Scientist: The surface our minibinder covers runs along the last strand of a UspA domain protein from Thermincola and spreads onto the helices beside it.

The target is: MFKKILVPVDGSGCSFKALQKAAAIAEKFAGELTVMHVTVIPPVLISGFGTEMVVPHPVIANLEKEANEILRKARELLGSLPCNTVVKSGHPAGEILKEAQNSYDLIVIGSRGMGEIKGFLLGSVSDRVAHHAKCPVMIVH

The starting binder is: RLLFKFDPDGDEIEDPNEDEYEEIKEEFDEMEDFFEEFEDEGDRITFYFYVKDDDDDDDYRYVFEFN

The predicted pose of the binder on its target:
């Protein structure tokens, strides 16, 4: 139980809190931890560059830099605990659900992501993951 | 504690299967002391357990909350 754990992170405090809880679970049960980030390419940037749906190289490089910084902070929080890392591009809930099909036993996700309103509301990504995943989902508030 | 059981359409249903609930509860009870540590730290945690009902080919979710 809890031998393969997926933890999506988006740089929010809530996502890093979820990561810390997942790390505690992984240590307790000798589980394998996978930290996942989904890069979201804004539709305006895609549509603003002419005849093809091509994202300009500087935009891609900046998104990669942001993803690397988020993963660097995640690794810093984990200390010596080993983890796998996965970076995808697309809609966060969709990519998380797709990755979860790789035999994960648990998804640990923050209740809200970047820019979502404080309170007791479940964010759109975590809500979709919780209601569509085919494995247990732990929501950290 | 168990908050809700949902069918695939999201409708709350009565708990129709005590054996299914007890299996999930037994697995959860093994972890309960660990999750109570999170609760003692002031953290709020909600668990969604996915269950495939082989008899009906329907999927269900049980929701537990710690706070």
């Amino acid at each position: 139980m809890f031998k393969k754990i997926l933890v999506p992170v988006d740089g929010s405090g809530c996502s890093f809190k979820a990561l810390q809880k997942a790390a505690a679970i992984a240590e307790k049960f000798a589980g394998e931890l996978t930290v996942m980030h989904v890069t979201v390419i804004p539709p305006v940037l895609i549509s603003g560059f002419g005849t093809e749906m091509v994202v300009p190289h500087p935009v891609i490089a900046n998104l990669e830099k942001e993803a690397n910084e988020i993963l660097r902070k995640a690794r810093e929080l984990l200390g010596s605990l080993p983890c796998n890392t996965v970076v995808k591009s697309g809609h966060p809930a969709g990519e998380i659900l797709k990755e979860a099909q790789n035999s994960y036993d648990l998804i640990v996700i923050g209740s809200r992501g970047m820019g979502e309103i404080k309170g007791f509301l479940l964010g759109s990504v975590s809500d979709r993951v919780a209601h569509h995943a085919k494995c247990p989902v732990m929501i950290v508030h | 504690r168990l908050l809700f059981k949902f069918d695939p359409d999201g409708d709350e249903i009565e708990d129709p299967n005590e054996d299914e609930y007890e299996e999930i509860k037994e697995e959860f009870d093994e972890m309960e002391d660990f999750f109570e540590e999170f609760e003692d730290e002031g953290d709020r945690i909600t668990f969604y357990f996915y269950v495939k009902d082989d008899d009906d080919d329907d999927d269900y979710r049980y929701v537990f909350e710690f706070n």

How do they fit together?

Colleague: Every structure and every change in binding here is computed, not measured. The binder's third strand pairs with the target's through backbone hydrogen bonds to target V137, I139 and H141. Its helix lays F34 and F38 over target A24 and I25, while binder E41 and D43 form salt bridges with nearby target lysines. Each mutant is built on, and compared with, the best design so far, which is our baseline.

Scientist: What happens with E27M, T46Y, Y48Q and Y50Q in the binder?

Colleague: That mutant is predicted to bind more weakly, so we keep the start. Binder T46, Y48 and Y50 normally cover target residues including H131, K134 and I139. Disturbing that row may be the cost, but the mutant cannot be placed reliably, so its contacts are unknown.

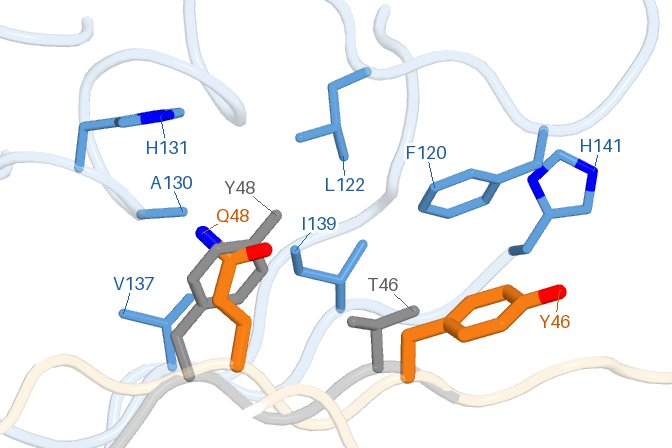
Y48Q and T46Y near target H131, V137, I139 and H141, with old side chains gray, new ones orange and target residues blue. Here and below, any dashes link polar atoms that lie close in one sampled model; a bond that most other predictions lack is treated as absent in the text.

Scientist: What about F6V with D59E?

Colleague: The pair comes out ahead in the prediction and becomes the baseline. Binder D59 only grazes target K134, whereas the longer glutamate forms a salt bridge with it. Binder V6 also brushes target H131, where F6 has no lasting contact. Either mutation could be responsible.

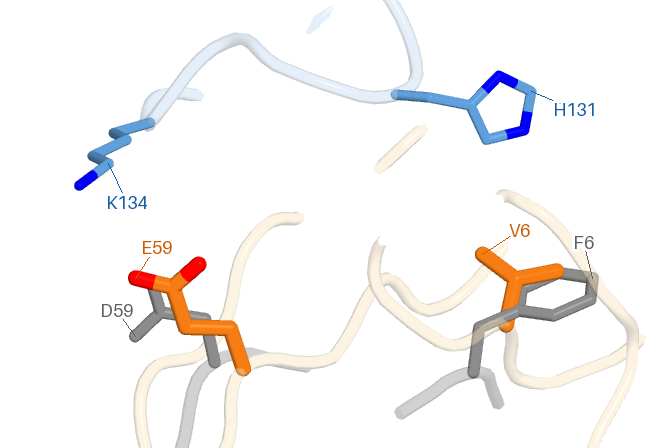
D59E and F6V with target K134 and H131.

Scientist: And F35L with R44D?

Colleague: Predicted binding is about the same, so neither is kept. Leucine rests on target M138 as phenylalanine does. Aspartate retains arginine's packing and hydrogen bond with target H141, understandably for a bond between backbones.

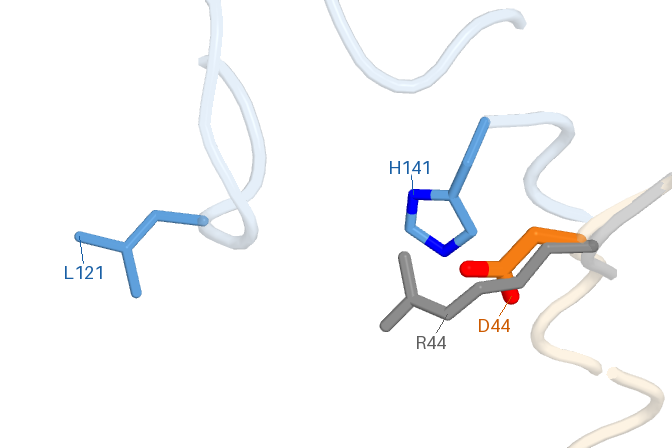
R44D beside target L121 and H141.

Scientist: What does E27I do?

Colleague: It leaves the prediction essentially level, and the baseline stands. The glutamate only skims target M1 and the isoleucine finds no steady partner, so little changes at the interface.

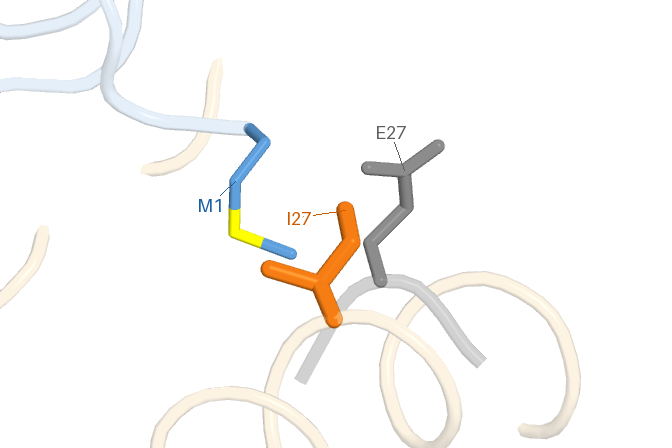
E27I near target M1.

Scientist: How about F34V, in the helix?

Colleague: It is predicted to bind more tightly and is carried forward. Phenylalanine spans target A24, I25, K28 and F29, while valine touches just K28 and F29. Meanwhile, binder F47 gains contact with target V137. Perhaps the smaller side chain lets the binder settle more comfortably.

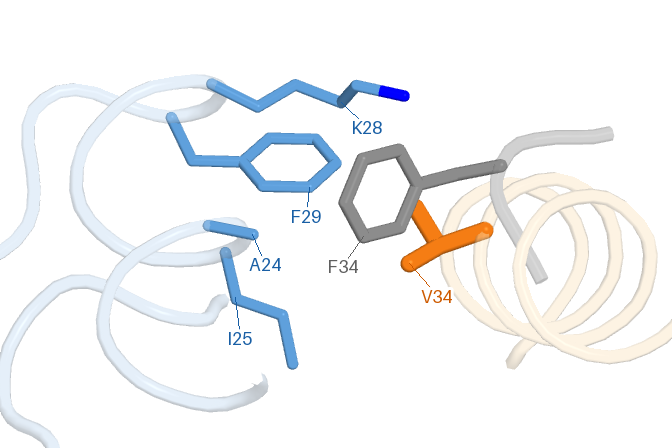
F34V with target A24, I25, K28 and F29.

Scientist: And E22D?

Colleague: No real change in binding is expected, so we leave it out. Neither acid makes lasting contact with the target from this helix position.

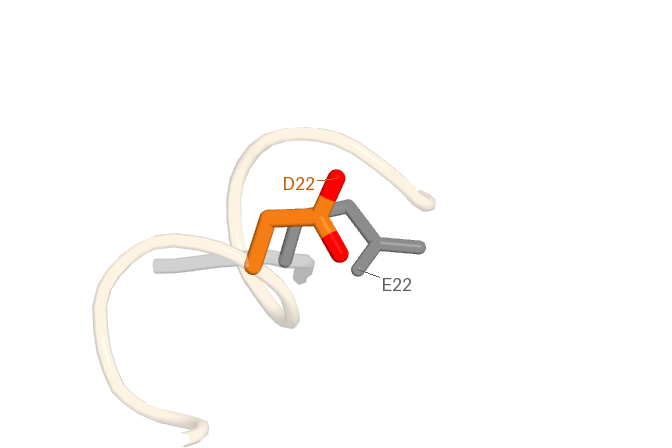
E22D, with no target residue close enough to draw.

Scientist: Suppose we combine K25R, F28Y, F35L and D55E.

Colleague: Together they are predicted to stabilize the complex, and all four join the baseline. Binder Y28 lies against target F2 and P136, contacts the phenylalanine lacks. Binder L35 still meets target M138, and positions 25 and 55 stay off the interface. Elsewhere, target H131 gains packing from binder V6 and a hydrogen bond from binder E12, though binder F49 leaves target P136. The tyrosine is a plausible contributor, but its effect isn't isolated.

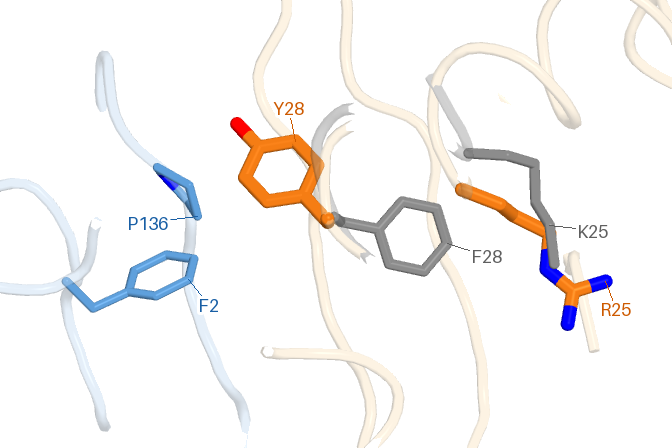
F28Y and K25R, with target F2 and P136.

Scientist: What does E22D do on this baseline?

Colleague: Again the prediction hardly moves, and it isn't adopted. The shorter side chain has the same charge and still doesn't engage the target.

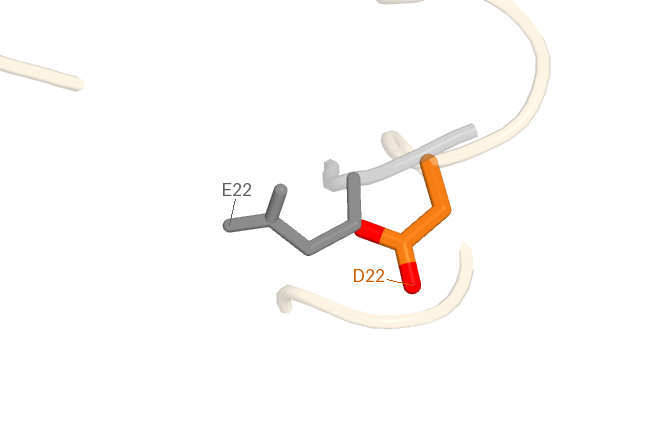
E22D, with no target residue within drawing range.

Scientist: What about L3R, E12N, E32K and D58E?

Colleague: That is expected to be a much weaker binder and is set aside. Of the residues replaced, only E12 contacts the target, and asparagine loses its hydrogen bond to target H131. Binder V6 and Y28 lose their packing too. The set also makes the binder more positive, which may suit this lysine-bearing surface poorly.

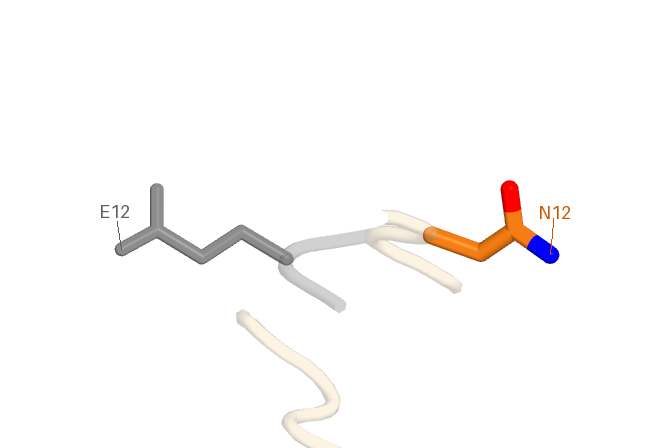
E12N, with the old binder laid onto the new pose and no target residue near enough to draw.

Scientist: And E12N alongside F4Y, P16V and Y21I?

Colleague: This mutant comes out behind in the prediction, so the baseline holds. Target H131 again loses binder E12's hydrogen bond and V6's packing. The other mutated positions have no steady target contact before or after, though they could affect the binder's fold.

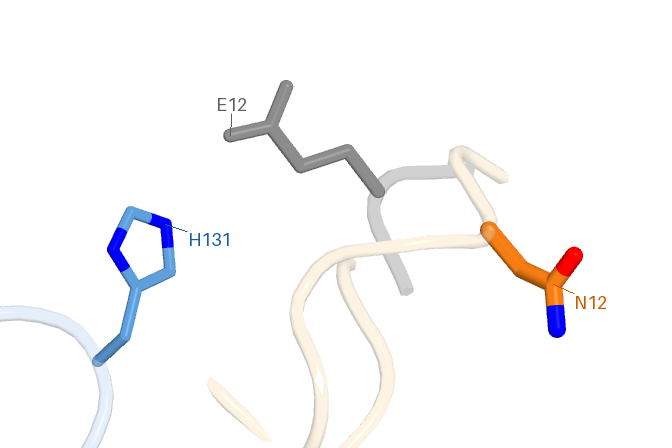
E12N near target H131.

Scientist: How does E27I fare now?

Colleague: It is predicted to destabilize the complex greatly, and is dropped. Unlike the glutamate, isoleucine now sits against target M1 and F2. But binder Y28 loses target F2, and binder V6 and E12 lose target H131. It may compete with the tyrosine, which the earlier baseline lacks. A mutation that is harmless in one setting can be costly in another.

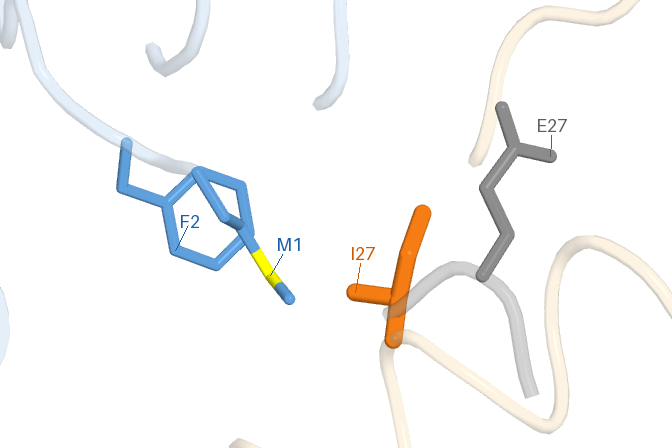
E27I with target M1 and F2, the old binder laid onto the new pose.

Scientist: What about E12Y alone?

Colleague: Much weaker binding is predicted, so glutamate stays. Tyrosine loses the hydrogen bond to target H131 and finds no replacement, while binder V6 and Y50 also lose packing. This single mutation suggests that glutamate on the second strand helps hold that edge in place.

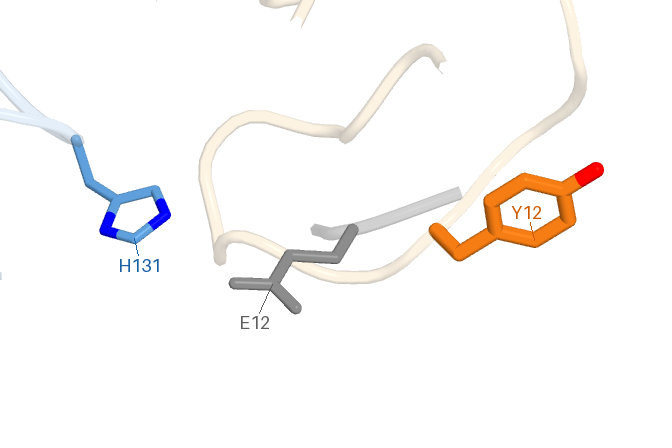
E12Y beside target H131.

Scientist: And L3Y with R44D?

Colleague: The pair falls far behind in the prediction and isn't kept. Binder D44 preserves the contacts with target H141, and position 3 stays off the target, yet binder E12 loses target H131 and binder L35 loses target M138. The earlier neutral result with R44D points suspicion toward L3Y, though the baseline has since changed.

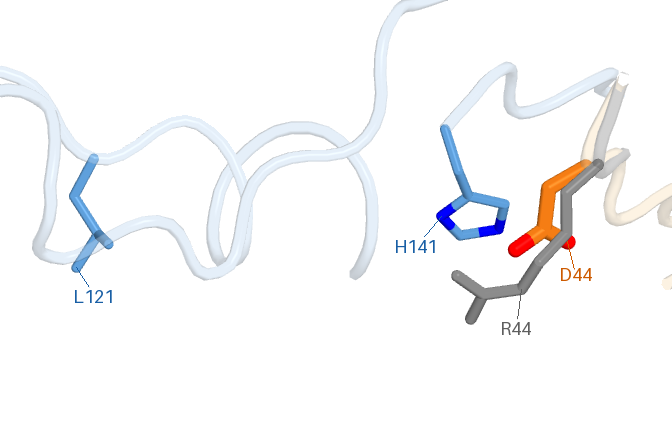
R44D with target L121 and H141.

Scientist: What do P16V and F49L do?

Colleague: They are expected to give a weaker binder, so we pass them over. Leucine reaches target P136, which binder F49 no longer does, but binder Y28 loses that same proline, and binder V6 and E12 let go of target H131. Loop position 16 contacts no target residue either way, although removing proline might loosen the loop.

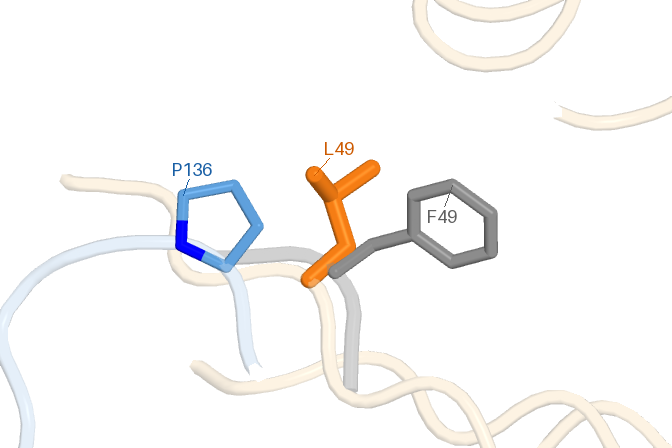
F49L near target P136.

Scientist: And E27I together with R44D?

Colleague: That mutant is predicted to bind far more weakly and is discarded. The contacts with target H141 persist, and isoleucine again meets target M1 and F2 while binder V6, E12 and Y28 lose contacts. It resembles E27I alone, which may be enough to explain it.

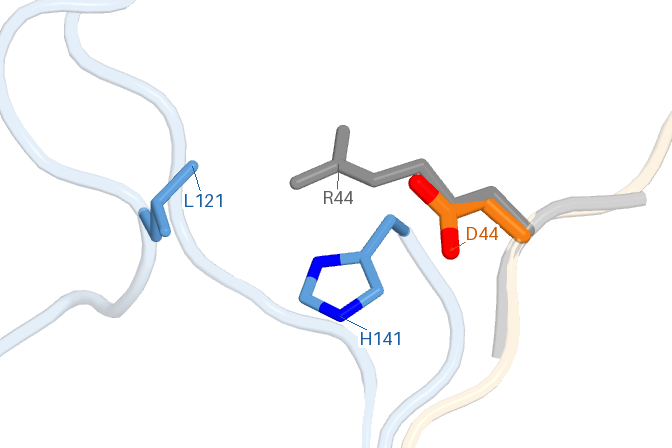
R44D next to target L121 and H141.

Scientist: What about F38L?

Colleague: It is predicted to destabilize the complex, so phenylalanine remains. The ring spans target K21, A24, I25 and M138, whereas leucine reaches only A24 and I25. Binder Y28 also loses its packing. A new salt bridge from binder D40 to target K21 apparently can't compensate.

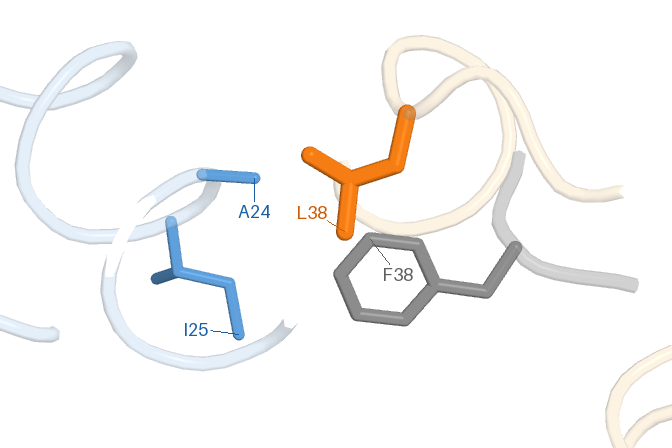
F38L with target A24 and I25, the old binder laid onto the new pose.

Scientist: How about L3Y with P8K?

Colleague: A much weaker binder is expected, and the baseline is unchanged. Position 3 remains off the interface, and the loop lysine only grazes target H131, where proline has no steady contact. Binder V6 and E12 lose that histidine, and binder F38 loses target M138. Either mutation might act indirectly through the fold.

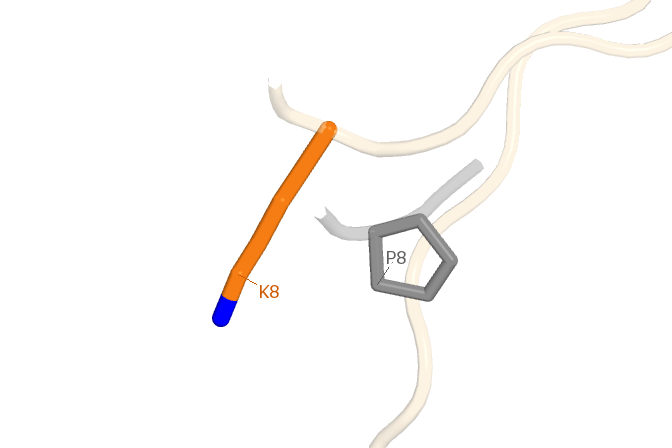
P8K, with no target residue close enough to show.

Scientist: And R44Y?

Colleague: It comes out behind in the prediction, so arginine stays. Tyrosine keeps the backbone bond and packing with target H141, so the local contacts don't explain the result. Farther away, binder V6 and E12 lose target H131, and binder Y50 loses target P136.

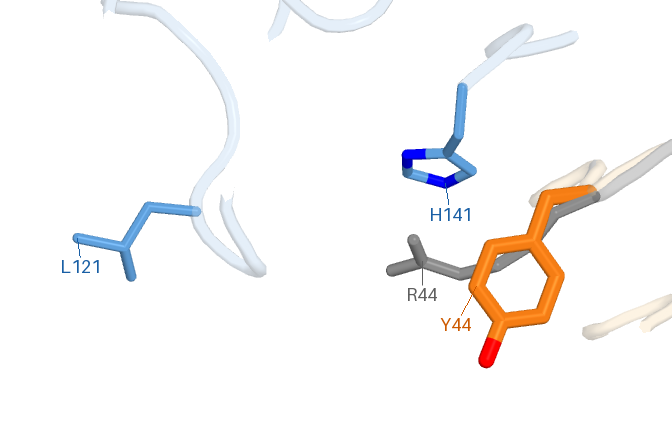
R44Y beside target L121 and H141.

Scientist: Which design is best overall?

Colleague: The one carrying F6V, K25R, F28Y, F34V, F35L, D55E and D59E. It is predicted to bind far more tightly than the start, with a confidently modelled interface.

Its sequence is: RLLFKVDPDGDEIEDPNEDEYEEIREEYDEMEDVLEEFEDEGDRITFYFYVKDDEDDDEYRYVFEFN

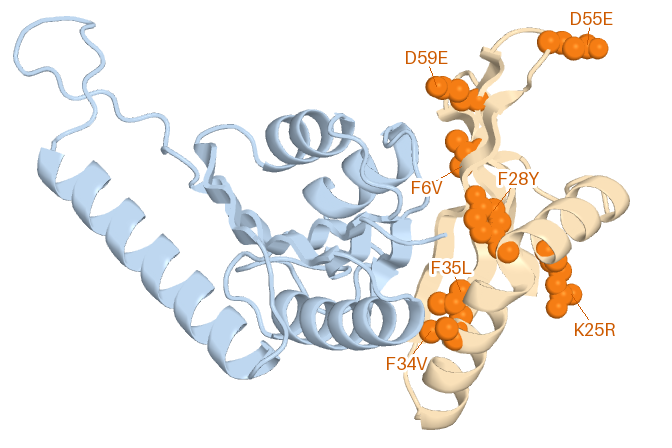
The whole final complex, with the target pale blue, the binder pale orange and side chains that differ from the start as orange spheres.

Scientist: So what does this target want from a binder?

Colleague: The predictions favor a strand paired with target V137 through H141, using the backbone of binder R44, T46 and Y48. Nonpolar I45 and F47 on that strand cover target M138, and its aromatic Y48 and Y50 lie along the target's stretch from A130 to P136.

On the binder's helix, size needs to match the site. The predictions favor a large ring at 38, reaching from target K21 to M138, but a small valine at 34, beside target K28 and F29. They also favor a set that includes tyrosine at 28, against target F2 and P136.

Around the rim, the favored design has acids at 37, 41, 43 and 59 facing target lysines, though none is tested alone, and glutamate at 12 joining V6 at target H131. Contact with that histidine is lost in most mutants predicted to bind more weakly.

The predictions argue against replacing binder E12, shrinking F38, putting isoleucine at 27 beside Y28, or rewriting the paired strand in several places at once. Binder position 3 also deserves caution: it has no steady target contact, yet every combination that changes it falls far behind.